Designing a nanobody against a clostridial Dabb family protein

The target is a Dabb family protein from Clostridia: MVKHIILWKLKEEYNTDEVKNGIKEGLEGLMGNIPGLLEISVQTEKLESSTADVMLYSVFEDEAALRGYAVHPSHVEVANSKVRPFTESRYCMDFSE

The starting nanobody, numbered sequentially along its chain, is: EVQLVESGGGVVQPGGSLRLSCVASRIIVEFVGMAWYRQTPGNQRDWLATINRNGRLYYADSVKGRFTVSRDNAKNTVYLQMNSLRPEDTALYYCRDLWWSYWGQGTLVTVSS

The two are predicted to dock like this:
């Protein structure tokens, strides 16, 4: 079982509730359509002490499922339309349990 | 270590209903994702449903509209309500925590006339 965690910083001009909700609904909407995706949630509300703006928490069956997710057309569409245009930086941590 | 114990399996006629339980210890089901799977002999375990750590519910297409996941935080228990059961739902049913990846031992569901 693999965890896939991403922290994003949004570009200042796009740090809006509309952009954050678009990321949340776009990524969470992949659940059930991606082979081996077991859990997905996007955290958009944060305390003032946060240095990132949006967090992805996701769980995959195995590393093969995570690799399949990375190239899956539905994920690529969401990433290109809802995420990449609005993000300044990205930190990713993948680990197995 | 985490322990997950499934129960509520049995023999039921087609069209019938069963409610499976998964009682957890040494993990708090309120704070982690939990999933249900089923397995037929000679096959891999198939994902059926998830209740994520935020309480959002997700289902495989094969069970959507027939199966419902819920939880009772006071009893540290996750449920699978199975309605409109079919012979192809006959399987060993497992719960799994999506944080440590512990499995229960499974509970058998048999759907036959």
């Amino acid at each position: 079982m693999v965890k896939h965690i991403i922290l994003w910083k949004l570009k200042e001009e796009y740090n809006t509730d509309e952009v954050k909700n678009g990321i949340k609904e776009g990524l969470e909407g992949l659940m059930g359509n991606i082979p081996g995706l077991l859990e997905i949630s996007v955290q958009t509300e944060k305390l003032e002490s946060s240095t990132a703006d949006v967090m992805l928490y996701s769980v995959f069956e195995d590393e093969a499922a995570l690799r399949g997710y990375a190239v899956h057309p539905s994920h690529v569409e969401v990433a290109n339309s809802k995420v990449r245009p609005f993000t300044e930086s990205r930190y990713c941590m993948d680990f197995s349990e | 270590e985490v322990q997950l114990v499934e129960s509520g399996g049995g023999v039921v006629q087609p069209g019938g209903s069963l409610r499976l339980s998964c009682v957890a210890s040494r993990i708090i089901v309120e704070f982690v994702g939990m999933a249900w799977y089923r397995q037929t002999p000679g096959n891999q375990r198939d994902w059926l449903a998830t209740i994520n750590r935020n309480g959002r519910l997700y289902y495989a297409d094969s069970v959507k509209g027939r199966f419902t996941v819920s939880r009772d935080n006071a009893k540290n228990t996750v449920y699978l309500q199975m309605n409109s059961l079919r012979p192809e739902d006959t399987a060993l049913y497992y719960c799994r925590d999506l944080w440590w990846s512990y499995w229960g031992q499974g509970t058998l569901v048999t759907v036959s006339s």

All structures and binding effects here are computed, not measured.

What happens when the binder's Glu30, in CDR1, is swapped to Arg? The swap is predicted to be harmless but no help, and is not kept. Neither side chain makes steady contact with the target, which probably explains why reversing the charge matters so little.

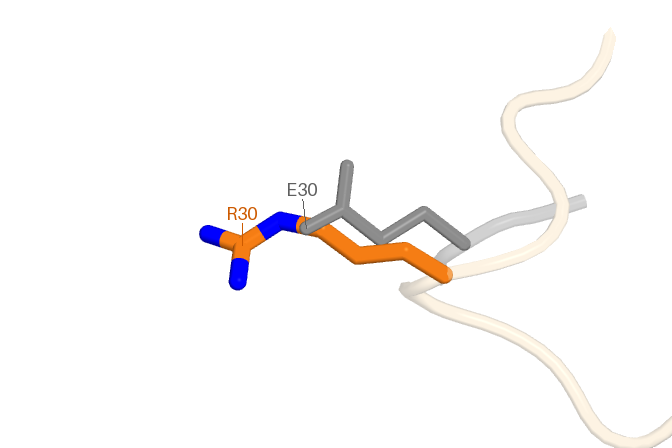
Glu30 to Arg, with no target residue near enough to draw; close-ups show old side chains in gray, new ones in orange and target residues in blue. Throughout, dashed lines are the polar contacts of just the one model drawn; the text follows the consensus of the predictions, so the two can differ.

How does Arg56 to Asn, in the binder's CDR2, fare? The mutant ranks about level with the starting design, which stays the running best. Neutral Asn gives up a salt bridge to the target's Glu28, and the binder's Asn52 loses its hydrogen bond to the backbone of target Ile40. The contacts do not explain why these losses cost so little.

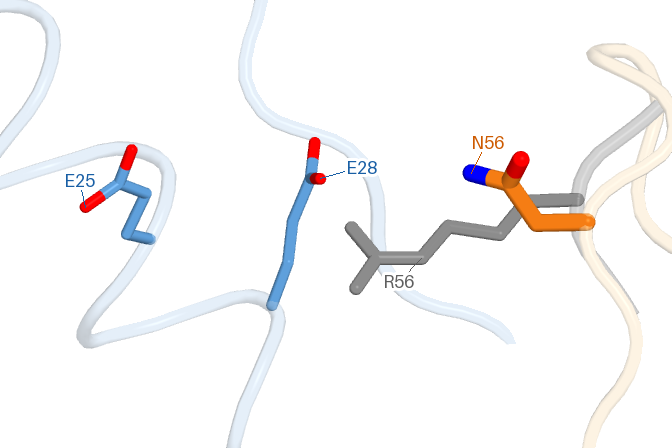
Arg56 to Asn, beside target Glu25 and Glu28.

What about Gly33 to Lys in the binder's CDR1? This mutant is predicted to bind more weakly and is dropped. Gly only grazes the target's Glu39, and with Lys the binder has no reliable placement. A positive charge might seem to suit Glu39, but there may be no room for the side chain carrying it.

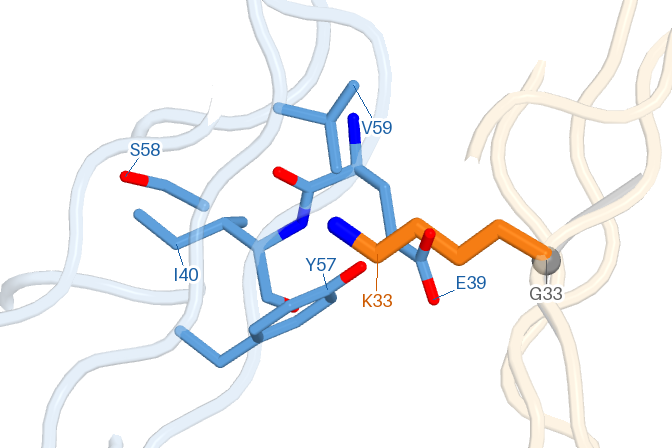
Gly33 to Lys, overlaid on the earlier pose near target Glu39, Ile40 and Tyr57.

What comes of pairing Val32 to Ile in CDR1 with Asn54 to Leu in CDR2? The mutant ranks better and becomes the running best. Binder residue 32 has no steady target contact either way, while Leu54 rests against the target's strand residue Ser41, which Asn hardly reached. The binder's Tyr58 gains packing and a hydrogen bond with target Glu28, although other contacts go, including a hydrogen bond from framework Tyr37 to target Glu61. Better surface coverage by Leu is plausible, but neither swap can be credited alone.

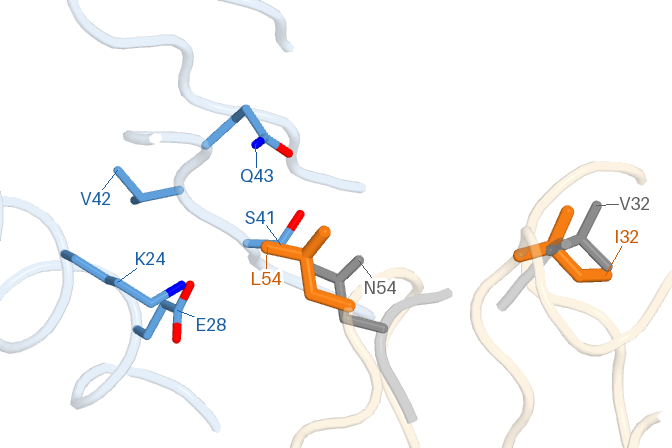
Asn54 to Leu and Val32 to Ile, with target Ser41, Val42 and Gln43.

Does changing the binder's Leu54 to Met make a difference? The ranking is essentially unchanged, so Leu stays. Met lies against target Ser41 just as Leu does, suggesting that either flexible, nonpolar side chain can cover this spot.

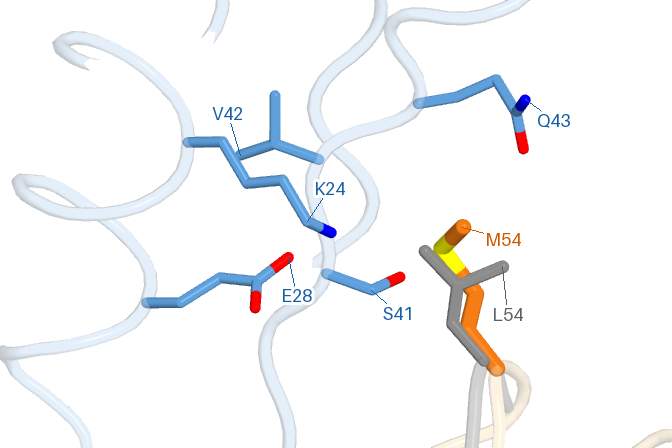
Leu54 to Met, near target Ser41 and Gln43.

And if the binder's Arg56 goes to Ile? The swap is predicted to be harmful and is discarded. In the running best, Arg sits near the target's like-charged Lys24 but forms salt bridges with helix residues Glu25 and Glu28. Ile merely brushes Glu28, and the binder's Tyr58 loses its hold there too. Since Asn was tolerated in the starting design, the trouble may be a branched, nonpolar group beside charged residues as much as the missing bridges.

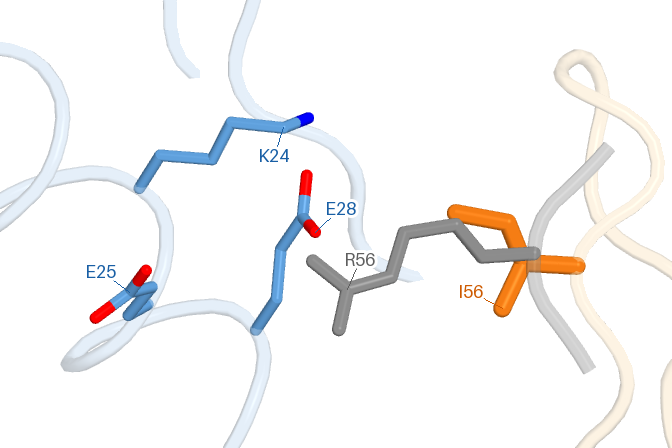
Arg56 to Ile, facing target Lys24, Glu25 and Glu28.

How does the binder respond to Leu54 to Phe? It is predicted to bind much more weakly, and Leu remains. Phe still meets target Ser41, but the binder's Tyr58 loses both its packing and its hydrogen bond with target Glu28. A rigid ring may shift the loop in a way that Leu and Met do not.

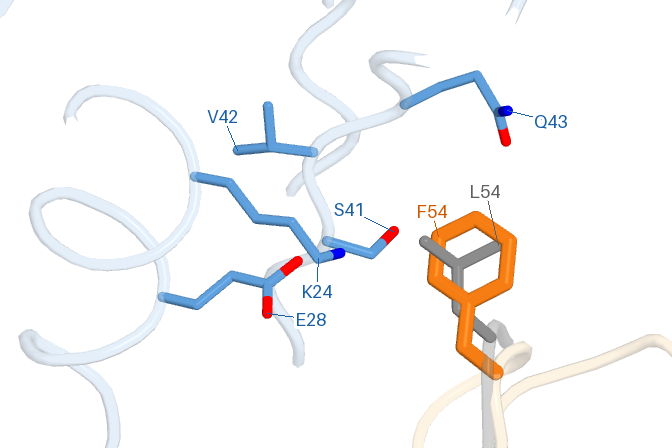
Leu54 to Phe, with target Glu28, Ser41 and Gln43.

What does Tyr58 to Phe, in the binder's CDR2, do? The mutant ranks far better and takes over as the running best. Removing the hydroxyl ends the hydrogen bond to target Glu28, yet the ring still lies against Glu28 and Met31. The binder's Asn52 now packs against target Ser41, and its Leu54 reaches target Gln43. Perhaps the loop settles more closely without a hydroxyl to accommodate, so a hydrogen bond need not be a net gain.

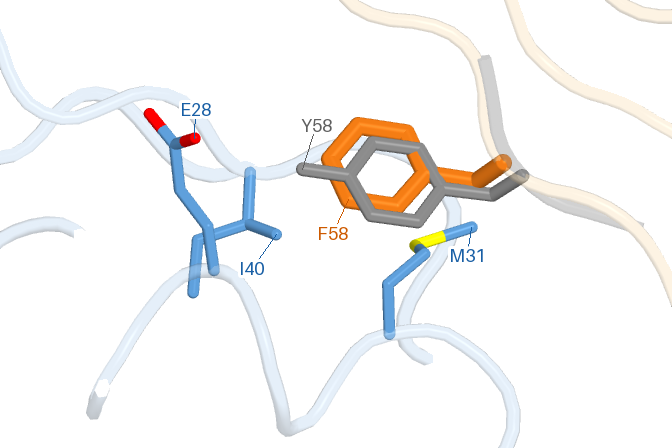
Tyr58 to Phe, beside target Glu28, Met31 and Ile40.

What follows from Thr50 to Met, also in CDR2? The swap is predicted to be very harmful and is left behind. The binder's Thr donates a hydrogen bond to the backbone of target Leu38, whereas the Met mutant yields no dependable complex. Met lacks the hydroxyl and is probably too long for a spot so near the target's main chain.

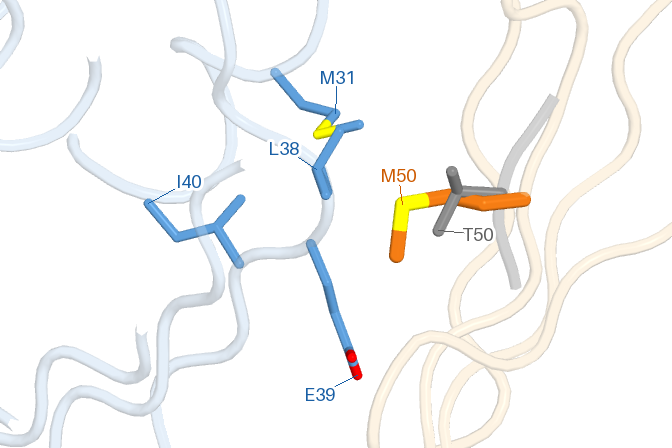
Thr50 to Met, overlaid on the earlier pose near target Met31, Leu38 and Glu39.

What is the effect of Ser101 to Asp in the binder's CDR3? This mutant is predicted to bind more tightly and is the new running best. Both side chains touch the target's Met1, so the contacts do not account for the gain. Attraction to the positive amino terminus is possible, though no salt bridge appears.

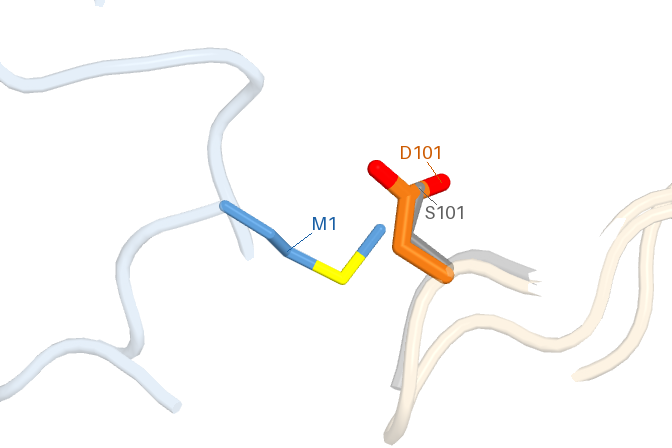
Ser101 to Asp, next to target Met1.

How do Asn52 to His and Phe58 to Val work together in the binder's CDR2? The mutant ranks far worse, and neither swap is kept. Asn had packed against target Glu39 and Ser41 and bonded to the Ile40 backbone, while Phe covered target Glu28 and Met31. Now the binding position is uncertain. His is bulkier than Asn and Val is smaller than Phe, and either could be responsible.

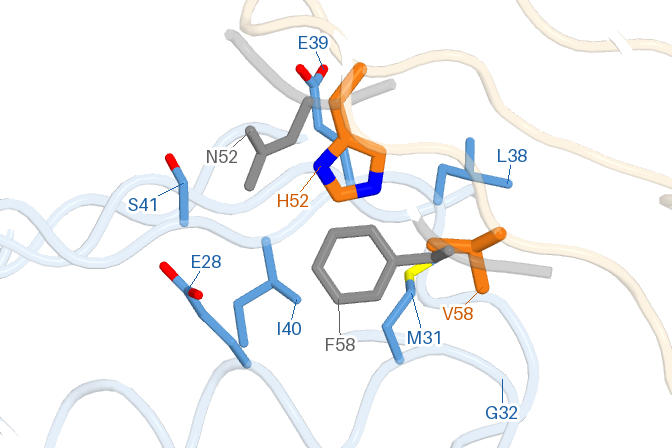
Asn52 to His and Phe58 to Val, with target Glu28, Met31, Glu39 and Ile40.

What if the binder's Gly33 goes to Val? Binding is predicted to be much weaker, so Gly stays. Its light touch on target Glu39 gives way to a complex with no trustworthy arrangement. With both Lys and Val faring poorly, the position likely needs Gly's small size or backbone freedom.

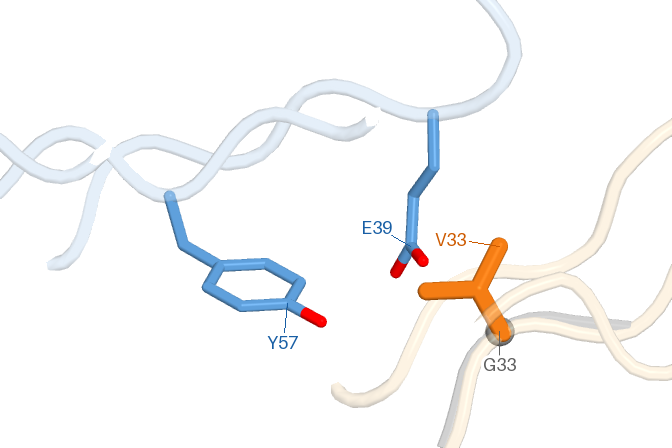
Gly33 to Val, overlaid on the earlier pose near target Glu39 and Tyr57.

Where does Phe58 to Ala leave the binder? It ranks far worse, and Phe is retained. Ala still touches target Met31 but no longer packs against Glu28, and the binder's Leu98 loses contact with target Glu39. This single swap suggests that the ring's broad face matters, even though Tyr's hydroxyl was dispensable.

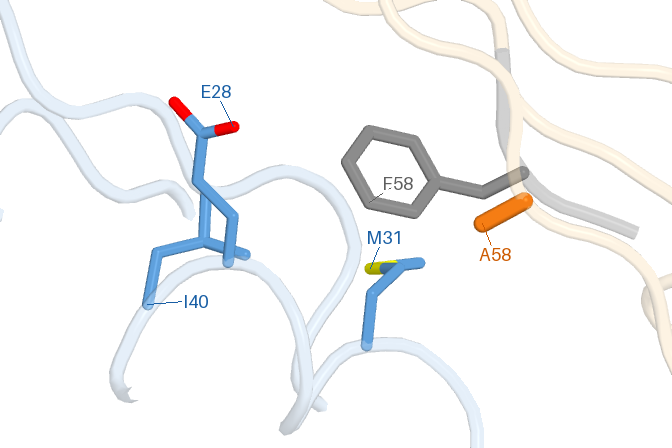
Phe58 to Ala, near target Glu28 and Met31.

What does the model make of the binder's Asn52 to Asp? The swap is predicted to be very harmful and is not adopted. Asp keeps contact with target Glu39 but loses Ser41 and the hydrogen bond to the Ile40 backbone, while the binder's Leu54 comes away from target Ser41 and Gln43. Although similar in shape to Asn, Asp cannot donate that bond, and its charge probably repels Glu39.

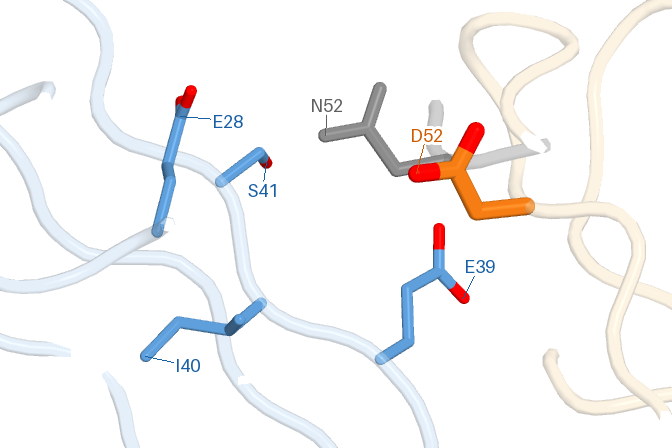
Asn52 to Asp, beside target Glu39, Ile40 and Ser41.

How about the binder's Asp101 to Ile? This mutant is predicted to bind far more weakly, leaving Asp in place. Ile touches target Met1 as Asp did, so the contacts again offer no explanation. The order of Asp, then Ser, then Ile suggests a preference for a small polar group, ideally a negative one.

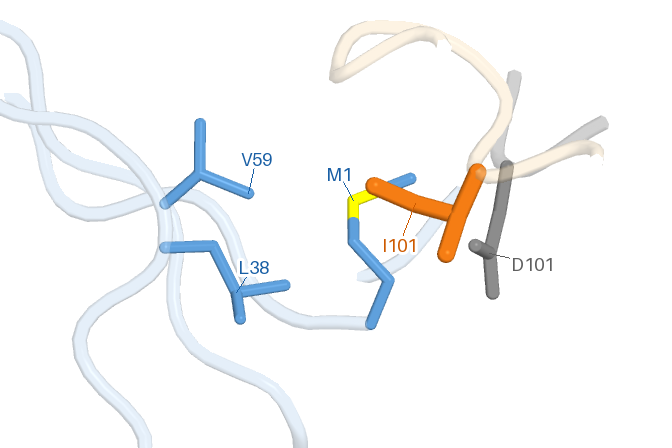
Asp101 to Ile, with target Met1, Leu38 and Val59.

What results from combining Gly33 to Arg with Asn52 to Gln in the binder? The pair ranks far worse and is set aside. Both residues had touched target Glu39, with Asn also bonding to the Ile40 backbone, and the mutant cannot be placed reliably. Arg may crowd the interface and Gln may be too long for that bond, but their effects cannot be separated.

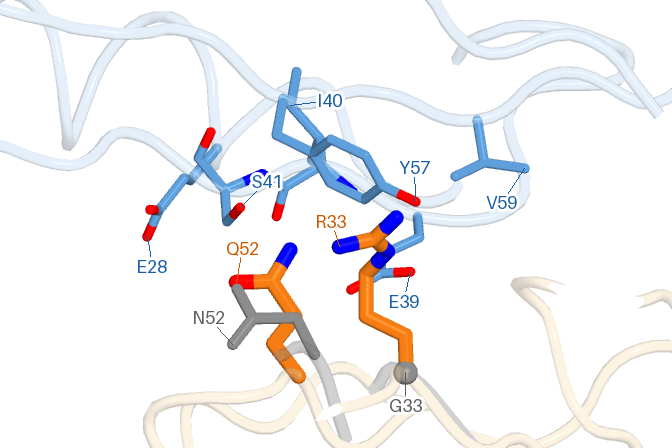
Asn52 to Gln and Gly33 to Arg, overlaid on the earlier pose near target Glu39, Ile40 and Tyr57.

What happens with Arg53 to Ile plus Phe58 to Gly in the binder's CDR2? Predicted binding is much weaker, and the running best stands. Ile keeps Arg's backbone hydrogen bond to target Glu39 and its packing against Tyr57, but loses the hydrogen bonds to Ser41 and Gln43. Gly leaves target Glu28 and scarcely reaches Met31. Losing the ring was already costly with Ala, so Ile's share is unclear.

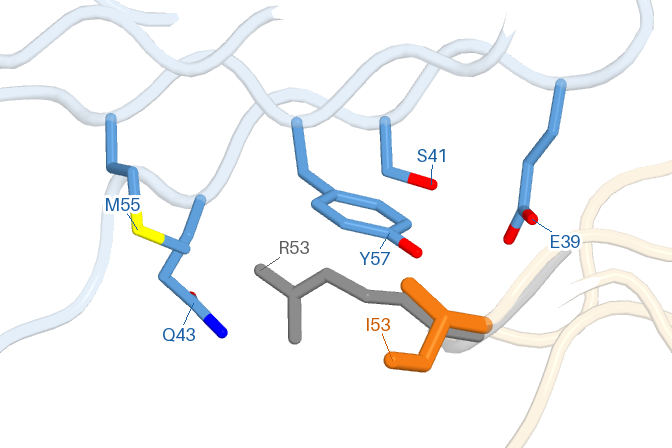
Arg53 to Ile, with target Glu39, Ser41, Gln43 and Tyr57.

How does the binder's Arg53 to Lys compare? It ranks worse, so Arg stays. Lys preserves the charge, the backbone bond to target Glu39 and the packing against Tyr57, but not the hydrogen bonds to Ser41 and Gln43. Arg's branched guanidinium group seems to reach two partners in a way Lys's single amine does not.

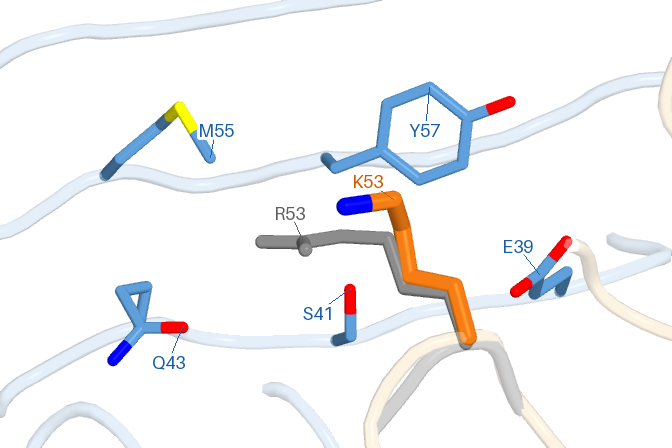
Arg53 to Lys, near target Ser41, Gln43 and Tyr57.

The best design overall carries Val32 to Ile, Asn54 to Leu, Tyr58 to Phe and Ser101 to Asp. It ranks far better than the start, and its interface is predicted with confidence.

Its sequence is: EVQLVESGGGVVQPGGSLRLSCVASRIIVEFIGMAWYRQTPGNQRDWLATINRLGRLFYADSVKGRFTVSRDNAKNTVYLQMNSLRPEDTALYYCRDLWWDYWGQGTLVTVSS

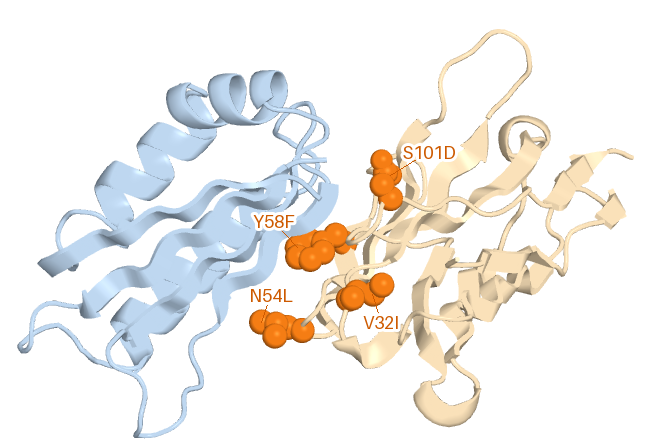
The final complex, with the target pale blue, the binder pale orange and side chains that differ from the start as orange spheres.

The predictions favor a binder whose CDR2 fits closely along the target's strand from Leu38 to Gln43. That means compact Thr50, Asn52 as a neutral donor to the target's backbone, Arg53 to bond with target Ser41 and Gln43, and Leu or Met at binder position 54. Nearby, they favor Phe58 across target Glu28 and Met31, and Arg56 facing target Glu25 and Glu28, although Asn served there in the starting design. Gly is preferred at binder position 33, and Asp at 101 beside target Met1.

Other modelled contacts come from binder residues that were never varied. Trp47 lies on target Met31 and Gly32, Arg96 pairs with target Glu61, Leu98 covers target Leu38 and Glu39, Trp99 meets target Lys3, Tyr57 and Phe95, and Trp100 rests on target Glu97.

In the binder, the predictions argue against added bulk at 33 or 50, a negative charge at 52, Lys at 53, Phe at 54, Ile at 56 or 101, and loss of the ring at 58.